Nanobody substitutions against an archaeal HTH arsR-type domain-containing protein

Target, an archaeal HTH arsR-type domain-containing protein: MEEETNLVKFFGDNPFVRILDSLIDNIGEDYSKKEIQELAGISKASLFSHWAKLEGLNLVKVTRVFGKTKLFTLNTKSQLIKDILKFEARMIEETIPKETISVKA

Starting nanobody, numbered sequentially along the chain: QVQLVESGGGLVQPGGSLRLSCAASGFTFGITAMYWVRQAPGKGPEWLSHMFPRLGLTKYTDSVKGRFTISRDNAKNTLYLQMNSLKPDDTAVYYCVAQLRREPGIFYWGQGTQVTVSS

All structures and binding effects here are computed predictions, not experimental findings.

Round 1. What consequence does I106T have for binding to the target?

Prediction: Essentially none. Binder I106, in CDR3, rests against target V103, while threonine finds no lasting partner, so that contact seems dispensable. The parent sequence, meaning the best design so far, remains the starting nanobody.

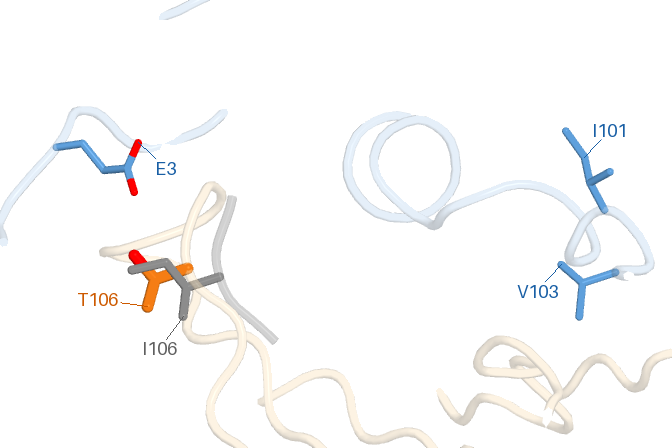
I106T near target E3, I101 and V103, with the old side chain gray, the new one orange and target residues blue. These views use one predicted model apiece and draw its polar contacts as dashes; the description keeps to bonds found in a majority of the models.

Round 2. Could you say whether R101S+F107I is favourable for binding?

Prediction: No, strongly unfavourable, and the pair is dropped. In CDR3, R101 forms salt bridges with target D21, D25 and E88, while binder F107 lies against target I96 and T100. The variant cannot be placed reliably. Serine cannot balance that acidic patch, a plausible cause, although neither substitution is tested alone.

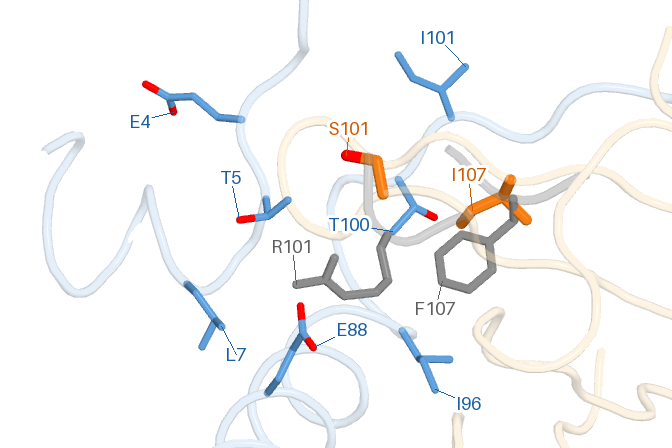
R101S+F107I overlaid on the parent's pose, near target E88, I96 and T100.

Round 3. Does L55A+Y108V leave the nanobody binding better or worse than the parent sequence?

Prediction: Worse, so the parent stays. Binder L55, in CDR2, meets target L85 and K86, and binder Y108 meets target V103. Smaller side chains may give up useful packing, but the variant's placement is too uncertain to tell.

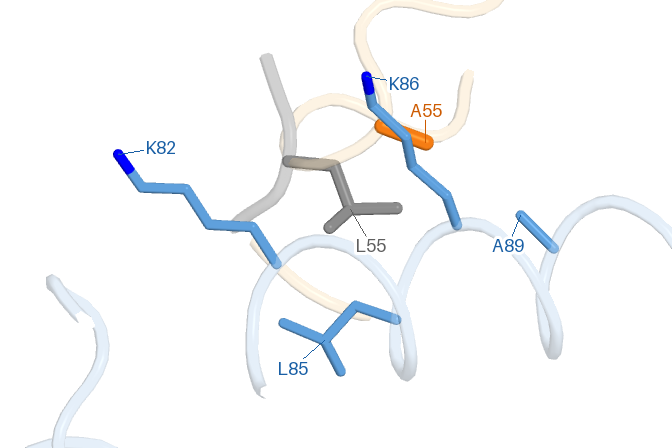
L55A beside target K82, L85, K86 and A89.

Round 4. Is I31Y+Y108H worse at binding than the parent sequence?

Prediction: No, they are comparable, and the parent is retained. In CDR1, position 31 trades target D25 for I27, while binder R54 loses its hold on that isoleucine. Binder H108 lets go of target V103, which again looks dispensable.

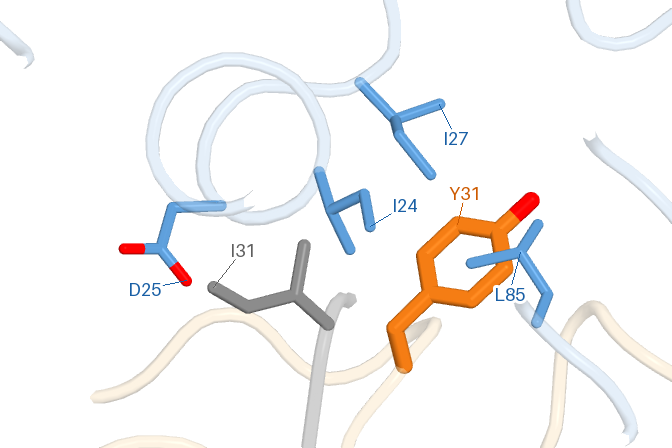
I31Y beside target I24, D25 and I27.

Round 5. Would F52L+R102W outcompete the parent sequence for the target?

Prediction: No, plausibly it would lose, and it is set aside. Binder F52 covers target A89, I92 and E93, and binder R102 pairs with target E2 and D25. No dependable binding arrangement emerges. Tryptophan cannot form those salt bridges, which may explain the loss.

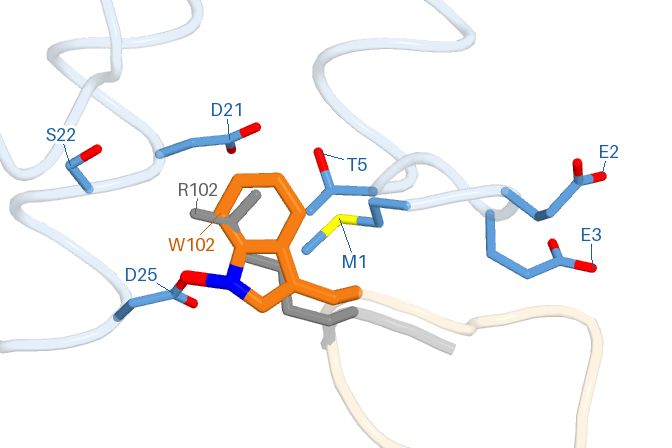
R102W near target E2, T5 and D25.

Round 6. Would F52L+E103Q+G105S+I106T make the binder better?

Prediction: Probably, yes, and all four substitutions are carried forward. In CDR3, Q103 removes a negative charge near target E3, and binder S105 hydrogen bonds to that glutamate, replacing glycine's backbone bond to target I101. Binder T106 leaves target V103. In CDR2, L52 keeps target A89 and E93 but loses I92, while binder H50 gains a hydrogen bond to target E93. Replacing repulsion with hydrogen bonding plausibly helps, though the credit cannot be divided.

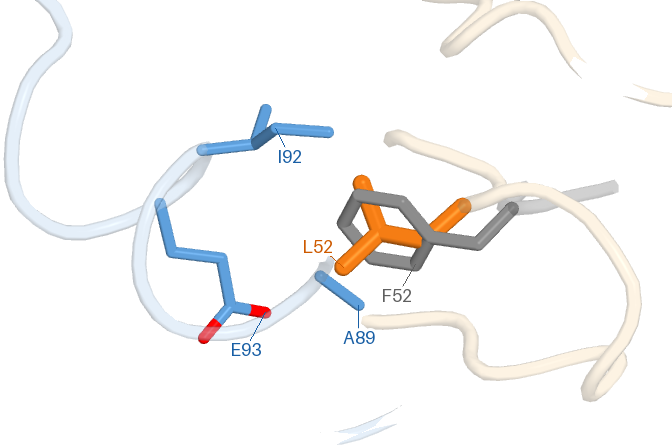
F52L beside target A89, I92 and E93.

Round 7. What consequence does L55K+L57Y+R101S+S105R have for binding?

Prediction: Binding becomes much weaker, so nothing is kept. In the parent, L55 contacts target L85 and K86, binder L57 only grazes the surface, and binder S105 bonds to target E3. The variant has no trustworthy placement. This second steep loss involving R101S suggests that the arginine's salt bridges anchor the complex.

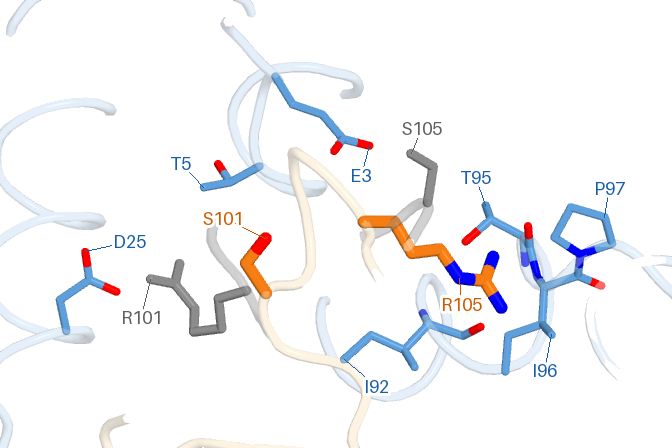
R101S+S105R overlaid on the parent's pose, near target E3, D25 and T95.

Round 8. Could you say whether T32S+L100P is a favourable change?

Prediction: Yes, favourable, and both join the parent sequence. Neither position touches the target steadily, before or after. Elsewhere, binder L52, R101 and P104 gain packing against target I92, D21 and T5 respectively, while binder I31 loses target I27. Proline may stiffen CDR3 in a useful shape, but direct contacts do not explain the gain.

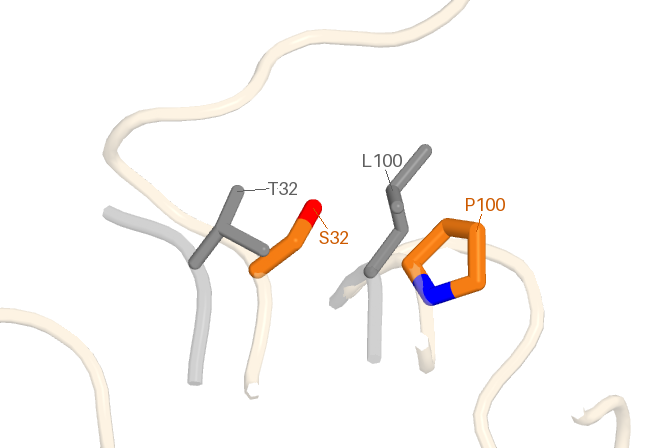
T32S+L100P, with no target residue close enough to draw.

Round 9. Does R102K+S105F leave binding better or worse?

Prediction: Worse, and the parent stands. Binder K102 keeps the salt bridge to target D25 and adds a backbone bond to E4, but loses the bridge to E2. Binder F105 leans on target K9 and T95 instead of hydrogen bonding to E3. The new contacts apparently fail to repay the lost polar ones.

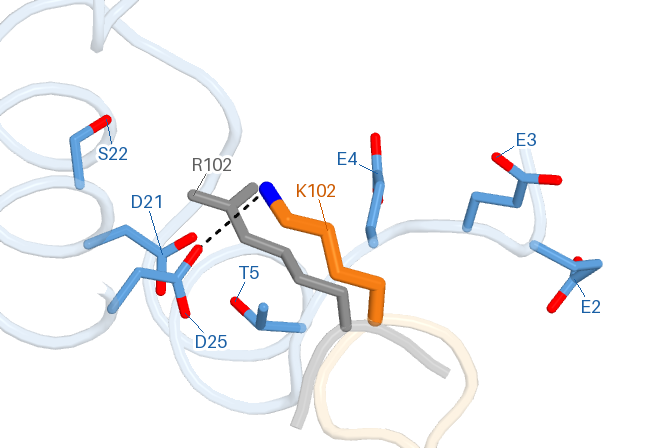
R102K near target E2, E4 and D25.

Round 10. Is H50I worse at binding than the parent sequence?

Prediction: No, they are comparable, and histidine stays. Binder H50 hydrogen bonds to target E93 and touches I96, whereas isoleucine only brushes target I92 and I96. A new hydrogen bond from binder S105 to target K9 may compensate.

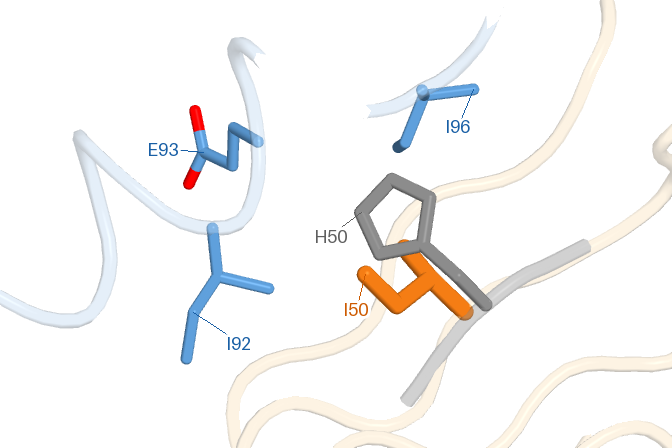
H50I beside target I92, E93 and I96.

Round 11. Would Q99R outcompete the parent sequence?

Prediction: No, plausibly it would lose, so binder Q99 remains. Arginine preserves glutamine's hydrogen bond to target T95, adds one to the backbone of target I92, and packs against both. These contacts do not explain the loss; confining a bulky, charged group here may be costly.

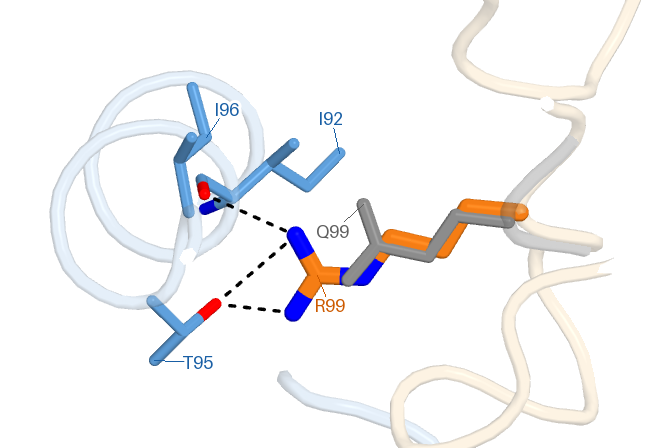
Q99R beside target I92, T95 and I96.

Round 12. Would P100G+Q103S make the binder better?

Prediction: Probably not; it looks worse and is discarded. Binder S103 sits more closely against target E3, and position 100 still has no steady partner. However, the nanobody shifts and its Q99 loses the bond to target T95. Flexible glycine may loosen a loop that proline holds in shape.

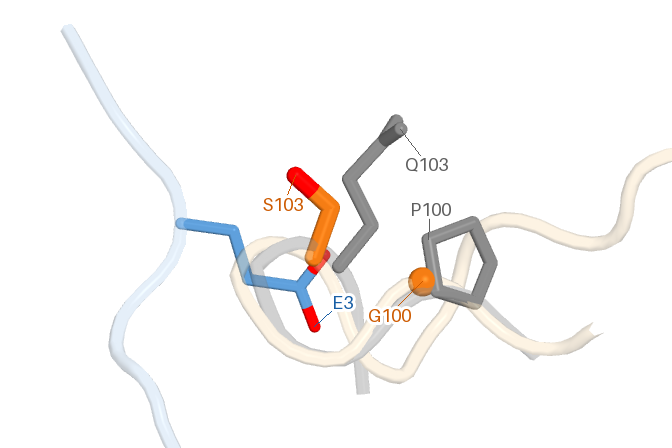
P100G+Q103S with target E3.

Round 13. What consequence does R54P have for binding?

Prediction: Binding becomes much stronger, and the substitution is adopted. In CDR2, R54 touches target I27 and hydrogen bonds to the backbone of I24. Proline gives up that bond and nestles against both target I27 and L85. A compact, nonpolar ring probably suits this hydrophobic patch better than a long, charged chain, and may also steady the loop.

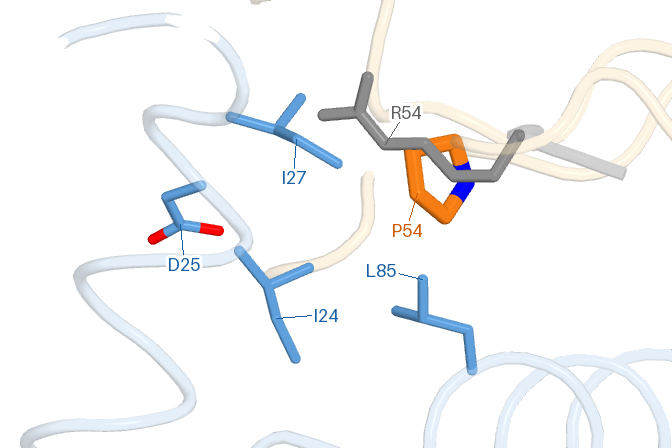
R54P beside target I24, I27 and L85.

Round 14. Could you say whether Y35M+P54G+L55F+L57N is favourable?

Prediction: No, unfavourable, so the parent is unchanged. Binder M35 still contacts target I96, although binder W47 no longer does. Binder G54, F55 and N57 all lack steady partners, abandoning the packing on target I27 and L85. Uncovering that hydrophobic patch is a likely cost.

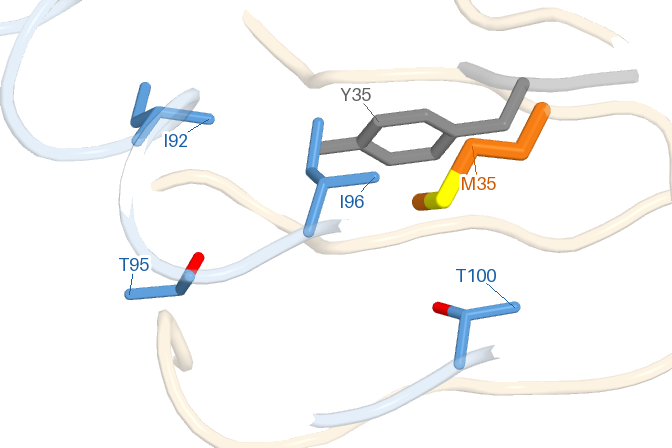
Y35M near target I92, T95 and I96.

Round 15. Does L52I+P53G leave binding better or worse than the parent sequence?

Prediction: Better, and both are kept. Binder I52 retains target A89 and exchanges E93 for the nonpolar I92, which binder position 53 releases. Binder H50 bonds to target E93, and binder L55 and L57 reach target K82 and K86 respectively. Together, the substitutions may let CDR2 settle along the helix.

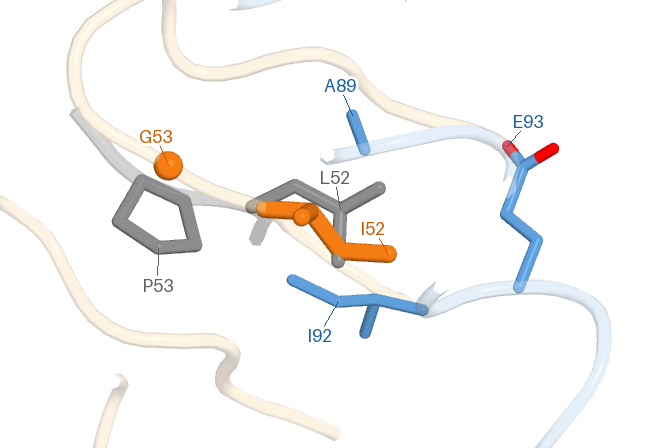
L52I+P53G beside target A89, I92 and E93.

Round 16. Is I52Y+G53L+P54Y+S105D worse at binding than the parent sequence?

Prediction: Yes, far worse, and it is rejected. Binder Y52 adds a hydrogen bond to target E88, binder Y54 adds packing on target T76, and binder L53 has no steady partner. Meanwhile, binder L55 and L57 lose target K82 and K86. Binder D105 forms a salt bridge with target K9 but brings negative charge beside E3. Crowding in CDR2, charge repulsion or both may outweigh the gains.

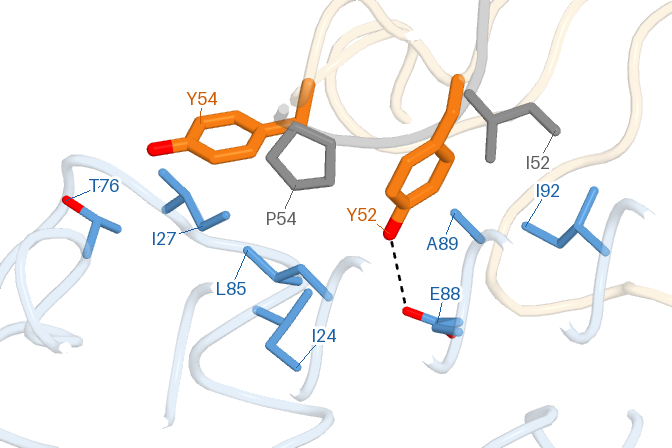
I52Y+P54Y near target I27, T76, L85 and E88.

The best design comes from round 15, carries T32S+F52I+P53G+R54P+L100P+E103Q+G105S+I106T, and is predicted to bind far better than the start: QVQLVESGGGLVQPGGSLRLSCAASGFTFGISAMYWVRQAPGKGPEWLSHMIGPLGLTKYTDSVKGRFTISRDNAKNTLYLQMNSLKPDDTAVYYCVAQPRRQPSTFYWGQGTQVTVSS

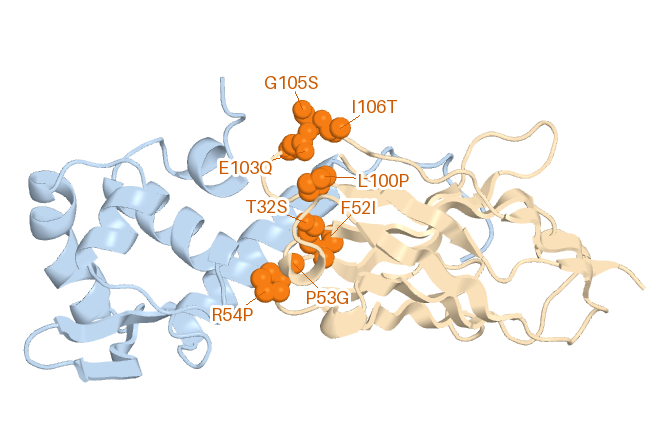
The final complex, with the target pale blue, the binder pale orange and side chains that differ from the start as orange spheres.

The predictions favour a CDR3 that complements the target's acidic surface: R101 facing target D21, D25 and E88, and binder R102 facing target E2 and D25. They also favour neutral, polar side chains at binder positions 103 and 105, near target E3, and glutamine at 99, beside target T95. Proline at 100 may support the loop.

In CDR2, the predictions favour modestly sized nonpolar side chains. Proline at 54, against target I27 and L85, is the only gain traced to a single substitution. Binder I52, L55 and L57 line the target helix, with glycine at 53 perhaps easing the fit. Binder H50 and K59 engage target E93, and binder Y35 and W47 cover target I96.

The predictions argue against arginine at binder position 99. With less certainty, because these changes come in groups, they also disfavour replacing the arginines at 101 and 102 or the leucine at 55, crowding positions 52 to 54, and placing negative charge beside target E3.